The site on this bacterial LysR-type helix-turn-helix domain poses a mixed chemical problem. It is rich in arginine and lysine, yet it also exposes nonpolar side chains and stretches of backbone, so a binder must cover greasy surface without stranding charges or hydrogen-bonding groups. Every structure and effect described here comes from computation, and none has been confirmed by experiment.

The target sequence is: MKHGVRSGHQPESGIVVRSKVWLEKDGKLFMGFGRATLLERIDQLGSISAAARSMNLAYRNAWLWVEAMNRLAPVPLVEKSTGGTRGGYARLTEEGRRIVREYKEKRASVREIISR

The starting design, a 78-residue minibinder, is: QEPLALSPSFEAERERAYREIYRRAKANGGRLSPEDAARLYQVLGLADEDELEEFFEELQMTPEEFFEQFFAELEAAQ

This is the structural model for those sequences.
């Protein structure tokens, strides 16, 4: 099903090269652009709720993304405090920061290669 | 890096932009004009339409569904 987010406008008649980069684990989506951005915002803001708000993402969607990533990862990517004053404190684990860095570096490298 | 906008006035302007984009998208079969796509990825803190497309593919939502869920959560918070 098409999502209609691309404008459908092509200003040039030439061939355009595009790319997408995602990480899979066990044949399932593990890390993508949106999930990596969410993790960065969690680490910056200290909560899943604030991170979701900064991305204009519904809180439930953000929570489900975190749950999906943590289930696939060999160790959790996001740590939560169970006794926090506002429903917990959240941050990335060392593995979470590593995976986000790896994803963003690979994405940037692919985009650089296809731009030349 | 995209700044994290948590001020009430910035959030109100963001909500207004979403309502305008949503209204036009509904009138256009769910498709965004080039101007609205640019406004949307800028509001989302994304760099271009490629990042916008990746964002929605990962969400598995149309822009209309995204806006409707956003508004529903906003109303529930009141």
């Amino acid at each position: 099903m098409k999502h209609g987010v691309r404008s459908g406008h092509q200003p040039e008649s030439g061939i355009v090269v595009r790319s997408k980069v995602w990480l899979e684990k066990d044949g399932k989506l593990f890390m993508g652009f949106g999930r990596a951005t969410l993790l960065e915002r969690i680490d910056q803001l200290g909560s899943i709720s604030a991170a979701a708000r900064s991305m204009n993402l519904a809180y439930r969607n953000a929570w489900l993304w975190v749950e999906a990533m943590n289930r696939l990862a060999p160790v959790p990517l996001v740590e939560k405090s169970t006794g926090g004053t506002r429903g917990g404190y959240a941050r990335l684990t060392e593995e979470g920061r590593r995976i986000v860095r790896e994803y963003k570096e690979k994405r940037a490298s692919v985009r650089e290669i296809i731009s030349r | 890096q995209e700044p994290l906008a948590l001020s009430p006035s910035f959030e109100a302007e963001r909500e207004r932009a979403y309502r305008e984009i949503y209204r036009r998208a509904k009138a256009n079969g769910g498709r965004l004009s080039p101007e609205d796509a640019a406004r949307l990825y800028q509001v989302l803190g994304l760099a271009d339409e490629d990042e916008l497309e990746e964002f929605f593919e990962e969400l598995q939502m149309t822009p209309e569904e995204f806006f409707e869920q956003f508004f529903a959560e906003l109303e529930a918070a009141q």

Mutations are always in the binder, and each mutant is compared with the parent sequence, the best design up to that point.

The first mutant combines Glu11Arg and Arg14Trp in helix 1. Glu11 grazes the target's Arg53, while Arg14 hydrogen-bonds to the backbone of that residue and rests on the target's Asn56. Predicted binding is worse than that of the parent sequence. No reliable pose emerges. A positive charge near Arg53 and a bulky ring in place of a flexible hydrogen-bond donor are both plausible causes.

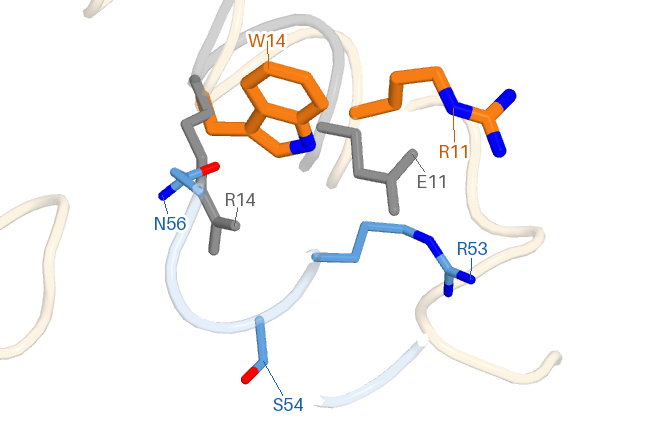
Arg14Trp and Glu11Arg, laid onto the earlier pose near the target's Arg53, Ser54 and Asn56, with old side chains gray, new ones orange and target residues blue. Only one of the repeated predictions is pictured each time, with dashes for its possible hydrogen bonds; only those that persist from model to model count as bonds in the text.

Glu11Arg returns alongside Leu59Glu and Phe70His. Leu59, in helix 3, lies against the target's Leu57 and Trp65, and Phe70, in helix 4, against its Asn56. It seems from the prediction that this mutant binds less strongly than the parent sequence. Again it cannot be placed with confidence. Burying a carboxylate against nonpolar residues should be costly, though the shared Glu11Arg could also be responsible.

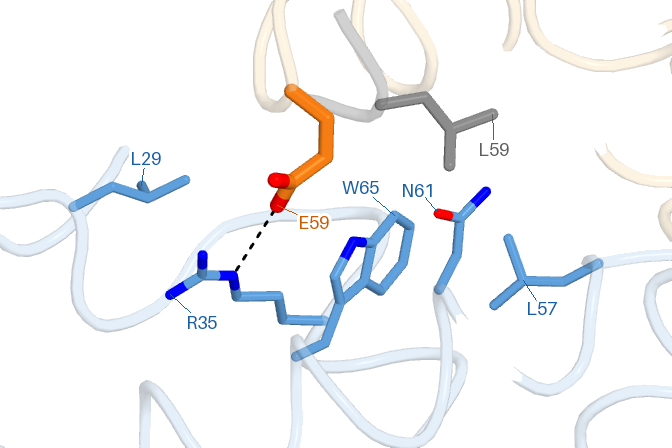
Leu59Glu with the target's Leu57, Asn61 and Trp65.

Gln42Arg changes a helix 2 residue with no lasting target contact, and Leu46Phe changes a loop residue that sits on the target's Phe33. Of the two, parent sequence and mutant, the better predicted binder is the mutant, by a wide margin, and both mutations are carried forward. Phe46 keeps the contact with Phe33, while Arg42 finds no steady partner. The binder's Leu44 and Phe55 gain packing on the target's Met55 and Leu57, respectively, and some contacts with the target's N-terminal tail disappear. Pairing aromatic rings is an attractive explanation, but an indirect contribution from Arg42 cannot be excluded.

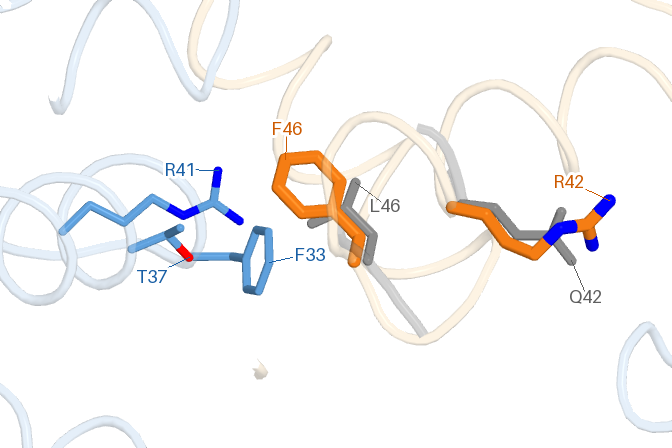
Leu46Phe and Gln42Arg with the target's Phe33, Thr37 and Arg41.

The next mutant carries Leu4Val, Glu49Ala and Gln69Ala. In the parent sequence, Leu4 leans on the target's Arg41, Glu49 brushes its Gly4, and Gln69 lies on its Ala58. After these mutations, the computed affinity is lower. None of the shorter side chains holds a steady contact, and the binder's Phe55 loses the target's Leu57. Trimming several peripheral contacts together may account for the decline.

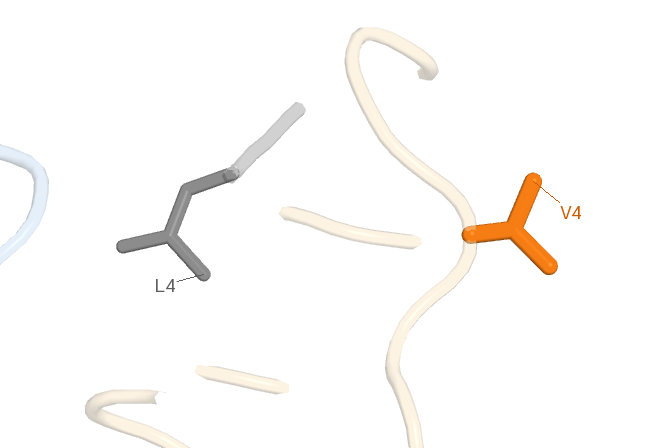
Leu4Val, with the old binder laid onto the new pose and no target residue near enough to draw.

Glu51Asp, Glu58Arg and Phe70Gln come together. In helix 3, Glu51 covers the target's Phe33 and forms a salt bridge with its Arg107. Glu58 hydrogen-bonds to the target backbone from Phe33 to Arg35 and pairs with the Arg35 side chain, while Phe70 rests on the target's Asn56. The combination makes predicted binding far weaker. There is no dependable pose. The charge reversal is the main suspect, since backbone NH groups at the start of a helix welcome a carboxylate and offer arginine little.

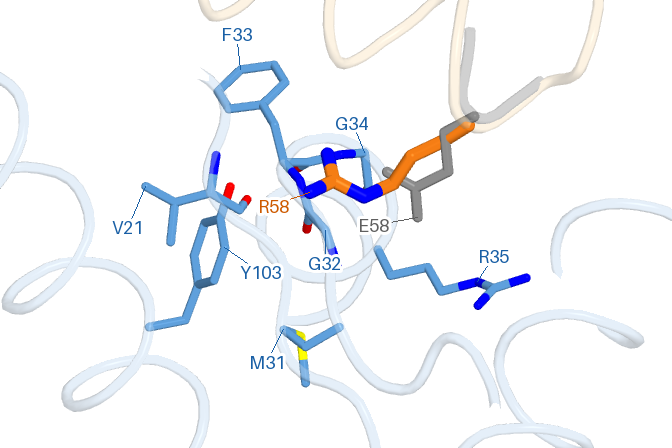
Glu58Arg, laid onto the earlier pose beside the target's Gly32, Phe33, Gly34 and Arg35.

Another mutant joins Glu49Gln, Phe55Met and Phe70Leu. Glu49 only skims the target's Gly4, Phe55 nestles among its Met55, Leu57 and Trp65, and Phe70 touches its Asn56. Modelled binding is worse than that of the parent sequence. Leu70 preserves its contact and Gln49 has no stable one, but the binder's new methionine makes only glancing contact with the nonpolar patch. A flexible chain probably fills this space less well than a ring. The binder's Asp50 also loses its salt bridge to the target's Arg111.

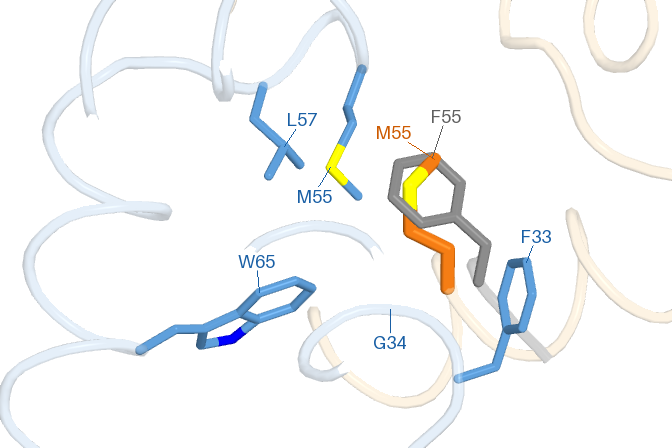
Phe55Met with the target's Gly34, Met55, Leu57 and Trp65.

Leu6Gln and Phe55Leu are then paired with Glu58Arg. Leu6, in the opening loop, contacts the target's Ala50, Phe55 fills the nonpolar patch, and Glu58 holds the backbone around the target's Gly34. This mutant is predicted to bind far less strongly than the parent sequence. No credible pose is found. A second large loss with Arg58 adds to the suspicion against it, although the smaller residue at 55 may share the blame.

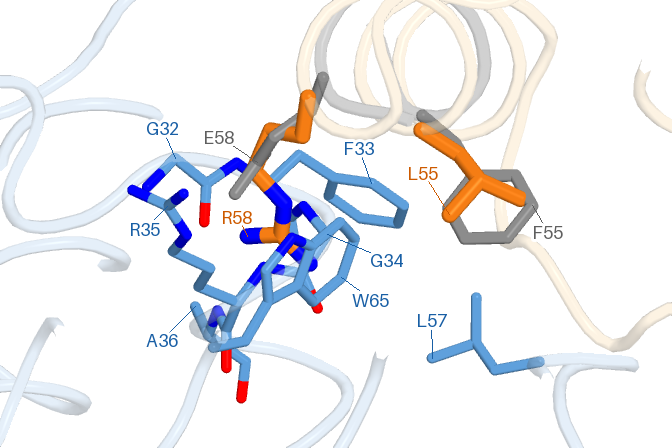
Glu58Arg and Phe55Leu, laid onto the earlier pose near the target's Gly34, Arg35, Leu57 and Trp65.

Tyr18Leu, Glu49Ala and Phe70Ser replace two aromatic residues that flank the target's Asn56 and the glutamate that brushes its Gly4. Between this mutant and the parent sequence, the computation prefers the mutant, which becomes the new parent sequence. The pose shifts. Leu18 and Ser70 both touch Asn56, and Ser70 hydrogen-bonds to it, while Ala49 has no steady partner. The binder's Arg14 gains a hydrogen bond to the target's Ser54 backbone, and Gln69 gains one to its Asn61. Smaller side chains may let the binder settle around the polar Asn56, but no single mutation can be credited.

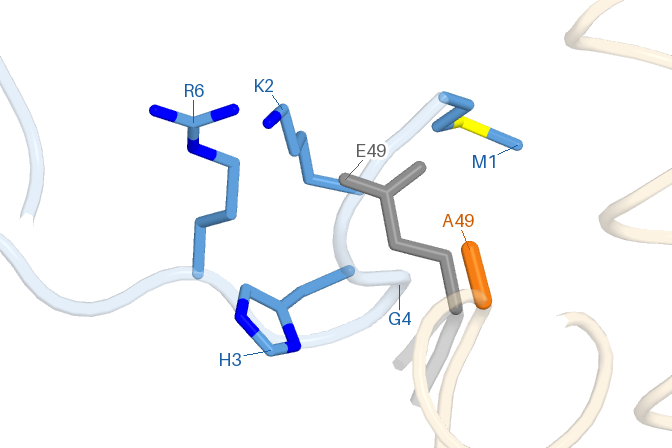
Glu49Ala beside the target's N-terminal residues, including His3, Gly4 and Arg6.

Glu54Ala and Leu59Phe both fall in helix 3. Glu54 contacts the target's Lys20 and Phe33 and pairs with its Arg107, while Leu59 meets its Leu57 and Trp65. With these mutations, the expected affinity is lower. Ala54 retains only Phe33, and the binder's Glu51 also lets go of Arg107. Phe59 keeps the leucine's partners and adds the target's Asn61. The lost charge pairing probably outweighs any extra packing, though the larger ring may itself disturb the fit.

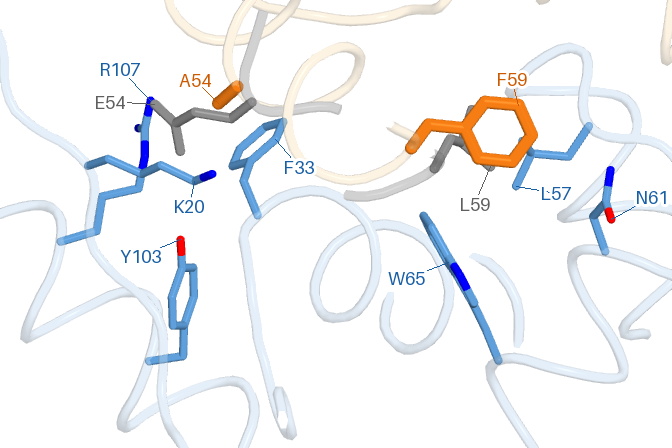
Glu54Ala and Leu59Phe with the target's Lys20, Phe33, Leu57, Trp65 and Arg107.

Leu4Met and Arg14Gln follow. Leu4 now has no persistent contact, while Arg14 hydrogen-bonds to the target backbone at Arg53 and Ser54. The pair makes predicted binding essentially no different, and the parent sequence stays. Met4 remains unengaged, and Gln14 keeps the bond to Ser54. A neutral donor appears to be enough here.

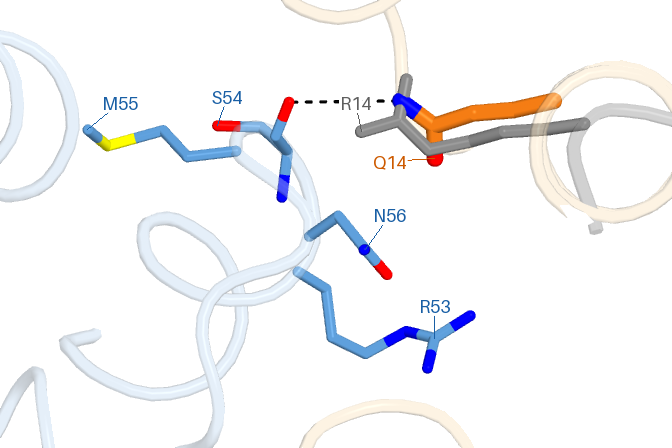
Arg14Gln with the target's Arg53, Ser54, Met55 and Asn56.

Glu51Gln, Phe55Lys and Glu58Asp alter the helix 3 residues that engage the target's Arg107, its Met55 and Trp65, and its Gly32 to Arg35 backbone, respectively. Computed binding is far worse than that of the parent sequence. The model gives no trustworthy pose. Each mutation has a possible cost: glutamine cannot form a salt bridge, lysine puts charge on a nonpolar patch, and aspartate may be too short to reach the backbone.

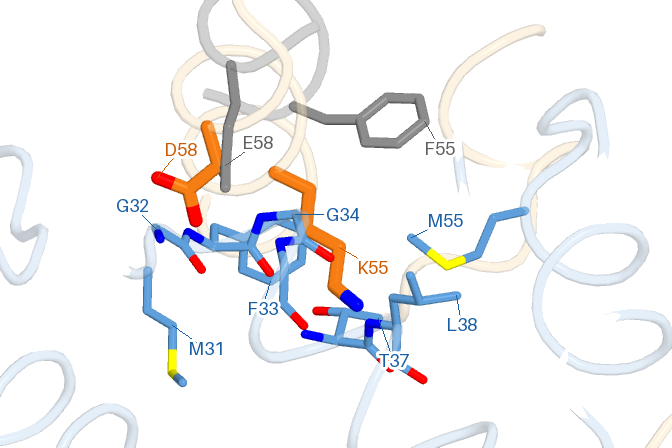
Glu58Asp and Phe55Lys, laid onto the earlier pose near the target's Gly32 to Arg35 and Met55.

The next set is Leu44Met, Ala49Ser and Glu51Ala. Leu44 lies on the target's Met55 and hydrogen-bonds through its own backbone to the target's Arg41, Ala49 has no regular partner, and Glu51 contacts the target's Phe33 and Arg107. The prediction suggests that this mutant binds less strongly than the parent sequence. In a shifted pose, Met44 reproduces the leucine's contacts and Ser49 grazes the target's Val5. Ala51 keeps Phe33 but gives up Arg107, and the binder's Glu53 parts from the target's Lys20. These missing salt bridges are the likeliest cause.

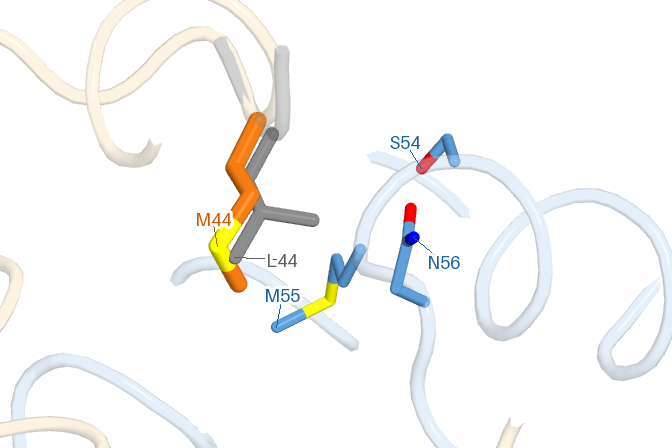
Leu44Met with the target's Ser54, Met55 and Asn56.

Glu2Ala changes a residue with no steady contact, and Phe66Tyr changes a helix 4 ring that lies against the target's Asn56. Of mutant and parent sequence, neither is the clearly better predicted binder, so the parent sequence is kept. Ala2 stays uninvolved, while Tyr66 adds hydrogen bonds to the target backbone at Met55 and Asn56. These may merely repay the cost of taking the polar groups out of water.

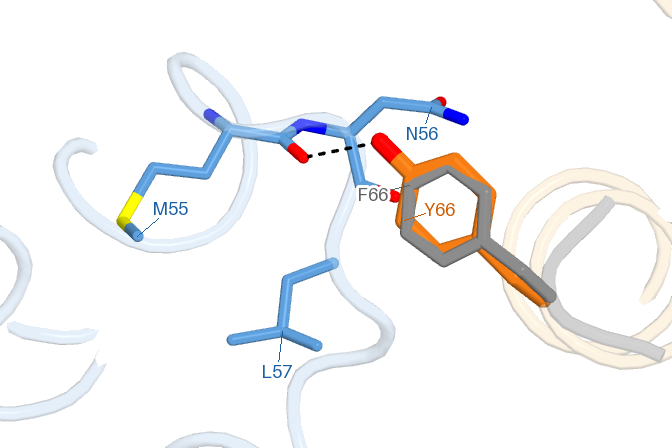
Phe66Tyr with the target's Met55, Asn56 and Leu57.

Glu2His is combined with Glu51Val and Phe55Asn. Glu2 is unengaged, Glu51 meets the target's Phe33 and Arg107, and Phe55 sits on its Met55 and Trp65. After these mutations, the modelled affinity is far lower. No convincing pose remains. Removing a salt bridge while placing a small polar group on the nonpolar patch probably undermines the helix 3 interface.

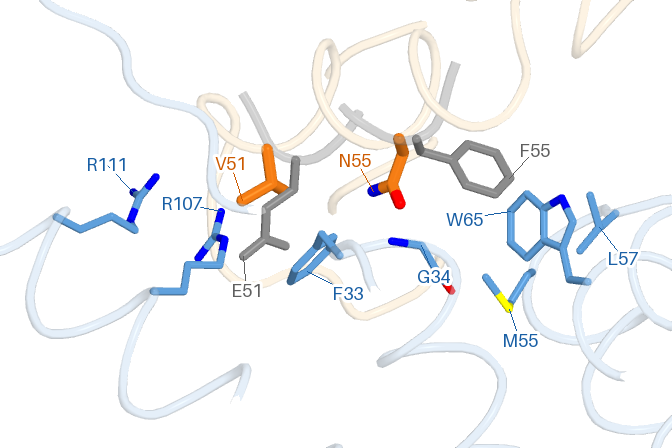
Phe55Asn and Glu51Val with the target's Phe33, Met55, Trp65 and Arg107.

Gly45Pro, Asp50His and Phe66Trp span three parts of the binder. Gly45, in the loop after helix 2, brushes the target's Arg41, Asp50 pairs with its Arg18 and Arg111, and Phe66 rests on its Asn56. Together they make expected binding much weaker. The pose moves, with Pro45 pressing on the target's Thr37, Arg41 and Met55, and Trp66 hydrogen-bonding to the Asn56 backbone. His50 touches Arg18 but forms no salt bridge, and the binder's Leu44 loses its backbone bond to Arg41. Lost charge pairing and a stiffened loop could both contribute.

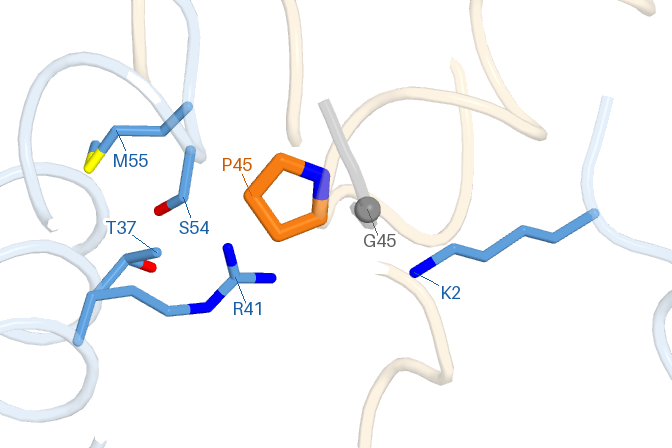
Gly45Pro with the target's Thr37, Arg41, Ser54 and Met55.

Leu6Ile and Gln69Ile replace a leucine that no longer holds a contact and a glutamine that hydrogen-bonds to the target's Asn61. Predicted binding is on par with that of the parent sequence, which is retained. Ile6 stays uninvolved, and Ile69 only skims the target's Ala58 and Asn61, suggesting that the hydrogen bond is dispensable. The binder's Glu58 also loses its bond to the target's Gly32 and its salt bridge to Arg35, and the contacts do not explain why this costs so little.

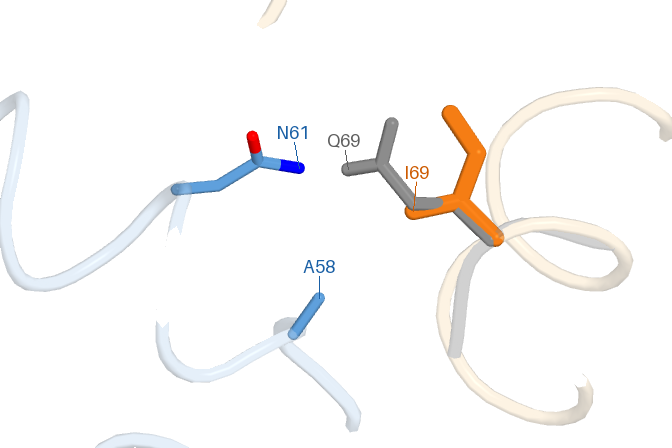
Gln69Ile with the target's Ala58 and Asn61.

The best design overall carries Tyr18Leu, Gln42Arg, Leu46Phe, Glu49Ala and Phe70Ser. It has a confidently modelled interface and is predicted to bind far better than the starting design.

Its sequence is: QEPLALSPSFEAERERALREIYRRAKANGGRLSPEDAARLYRVLGFADADELEEFFEELQMTPEEFFEQSFAELEAAQ

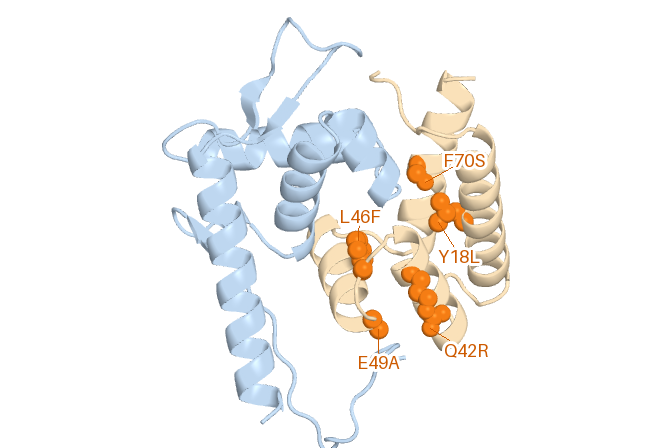
The final complex, with the target pale blue, the binder pale orange and side chains that differ from the start as orange spheres.

For this target, the predictions favor an acidic helix 3 with a nonpolar stripe, although mutations made in groups leave each position's share uncertain. Binder position 58 is best left as glutamate, facing the target's Gly32 to Arg35 backbone. Carboxylates at 50, 51 and 54 suit the target's Arg18, Arg111 and Arg107. Phe55 and Leu59 cover the target's Met55, Leu57 and Trp65, and Phe46 lies on its Phe33. Around the target's Asn56, the preferred combination is leucine at 18 and serine at 70, with a hydrogen-bond donor nearby at 14. Binder positions 2, 4, 6 and 69 appear more forgiving in this pose. The predictions argue against reversing or removing those helix 3 charges, shrinking Phe55 or putting polar groups on the nonpolar patch, and they counsel caution with arginine at 11 and proline at 45.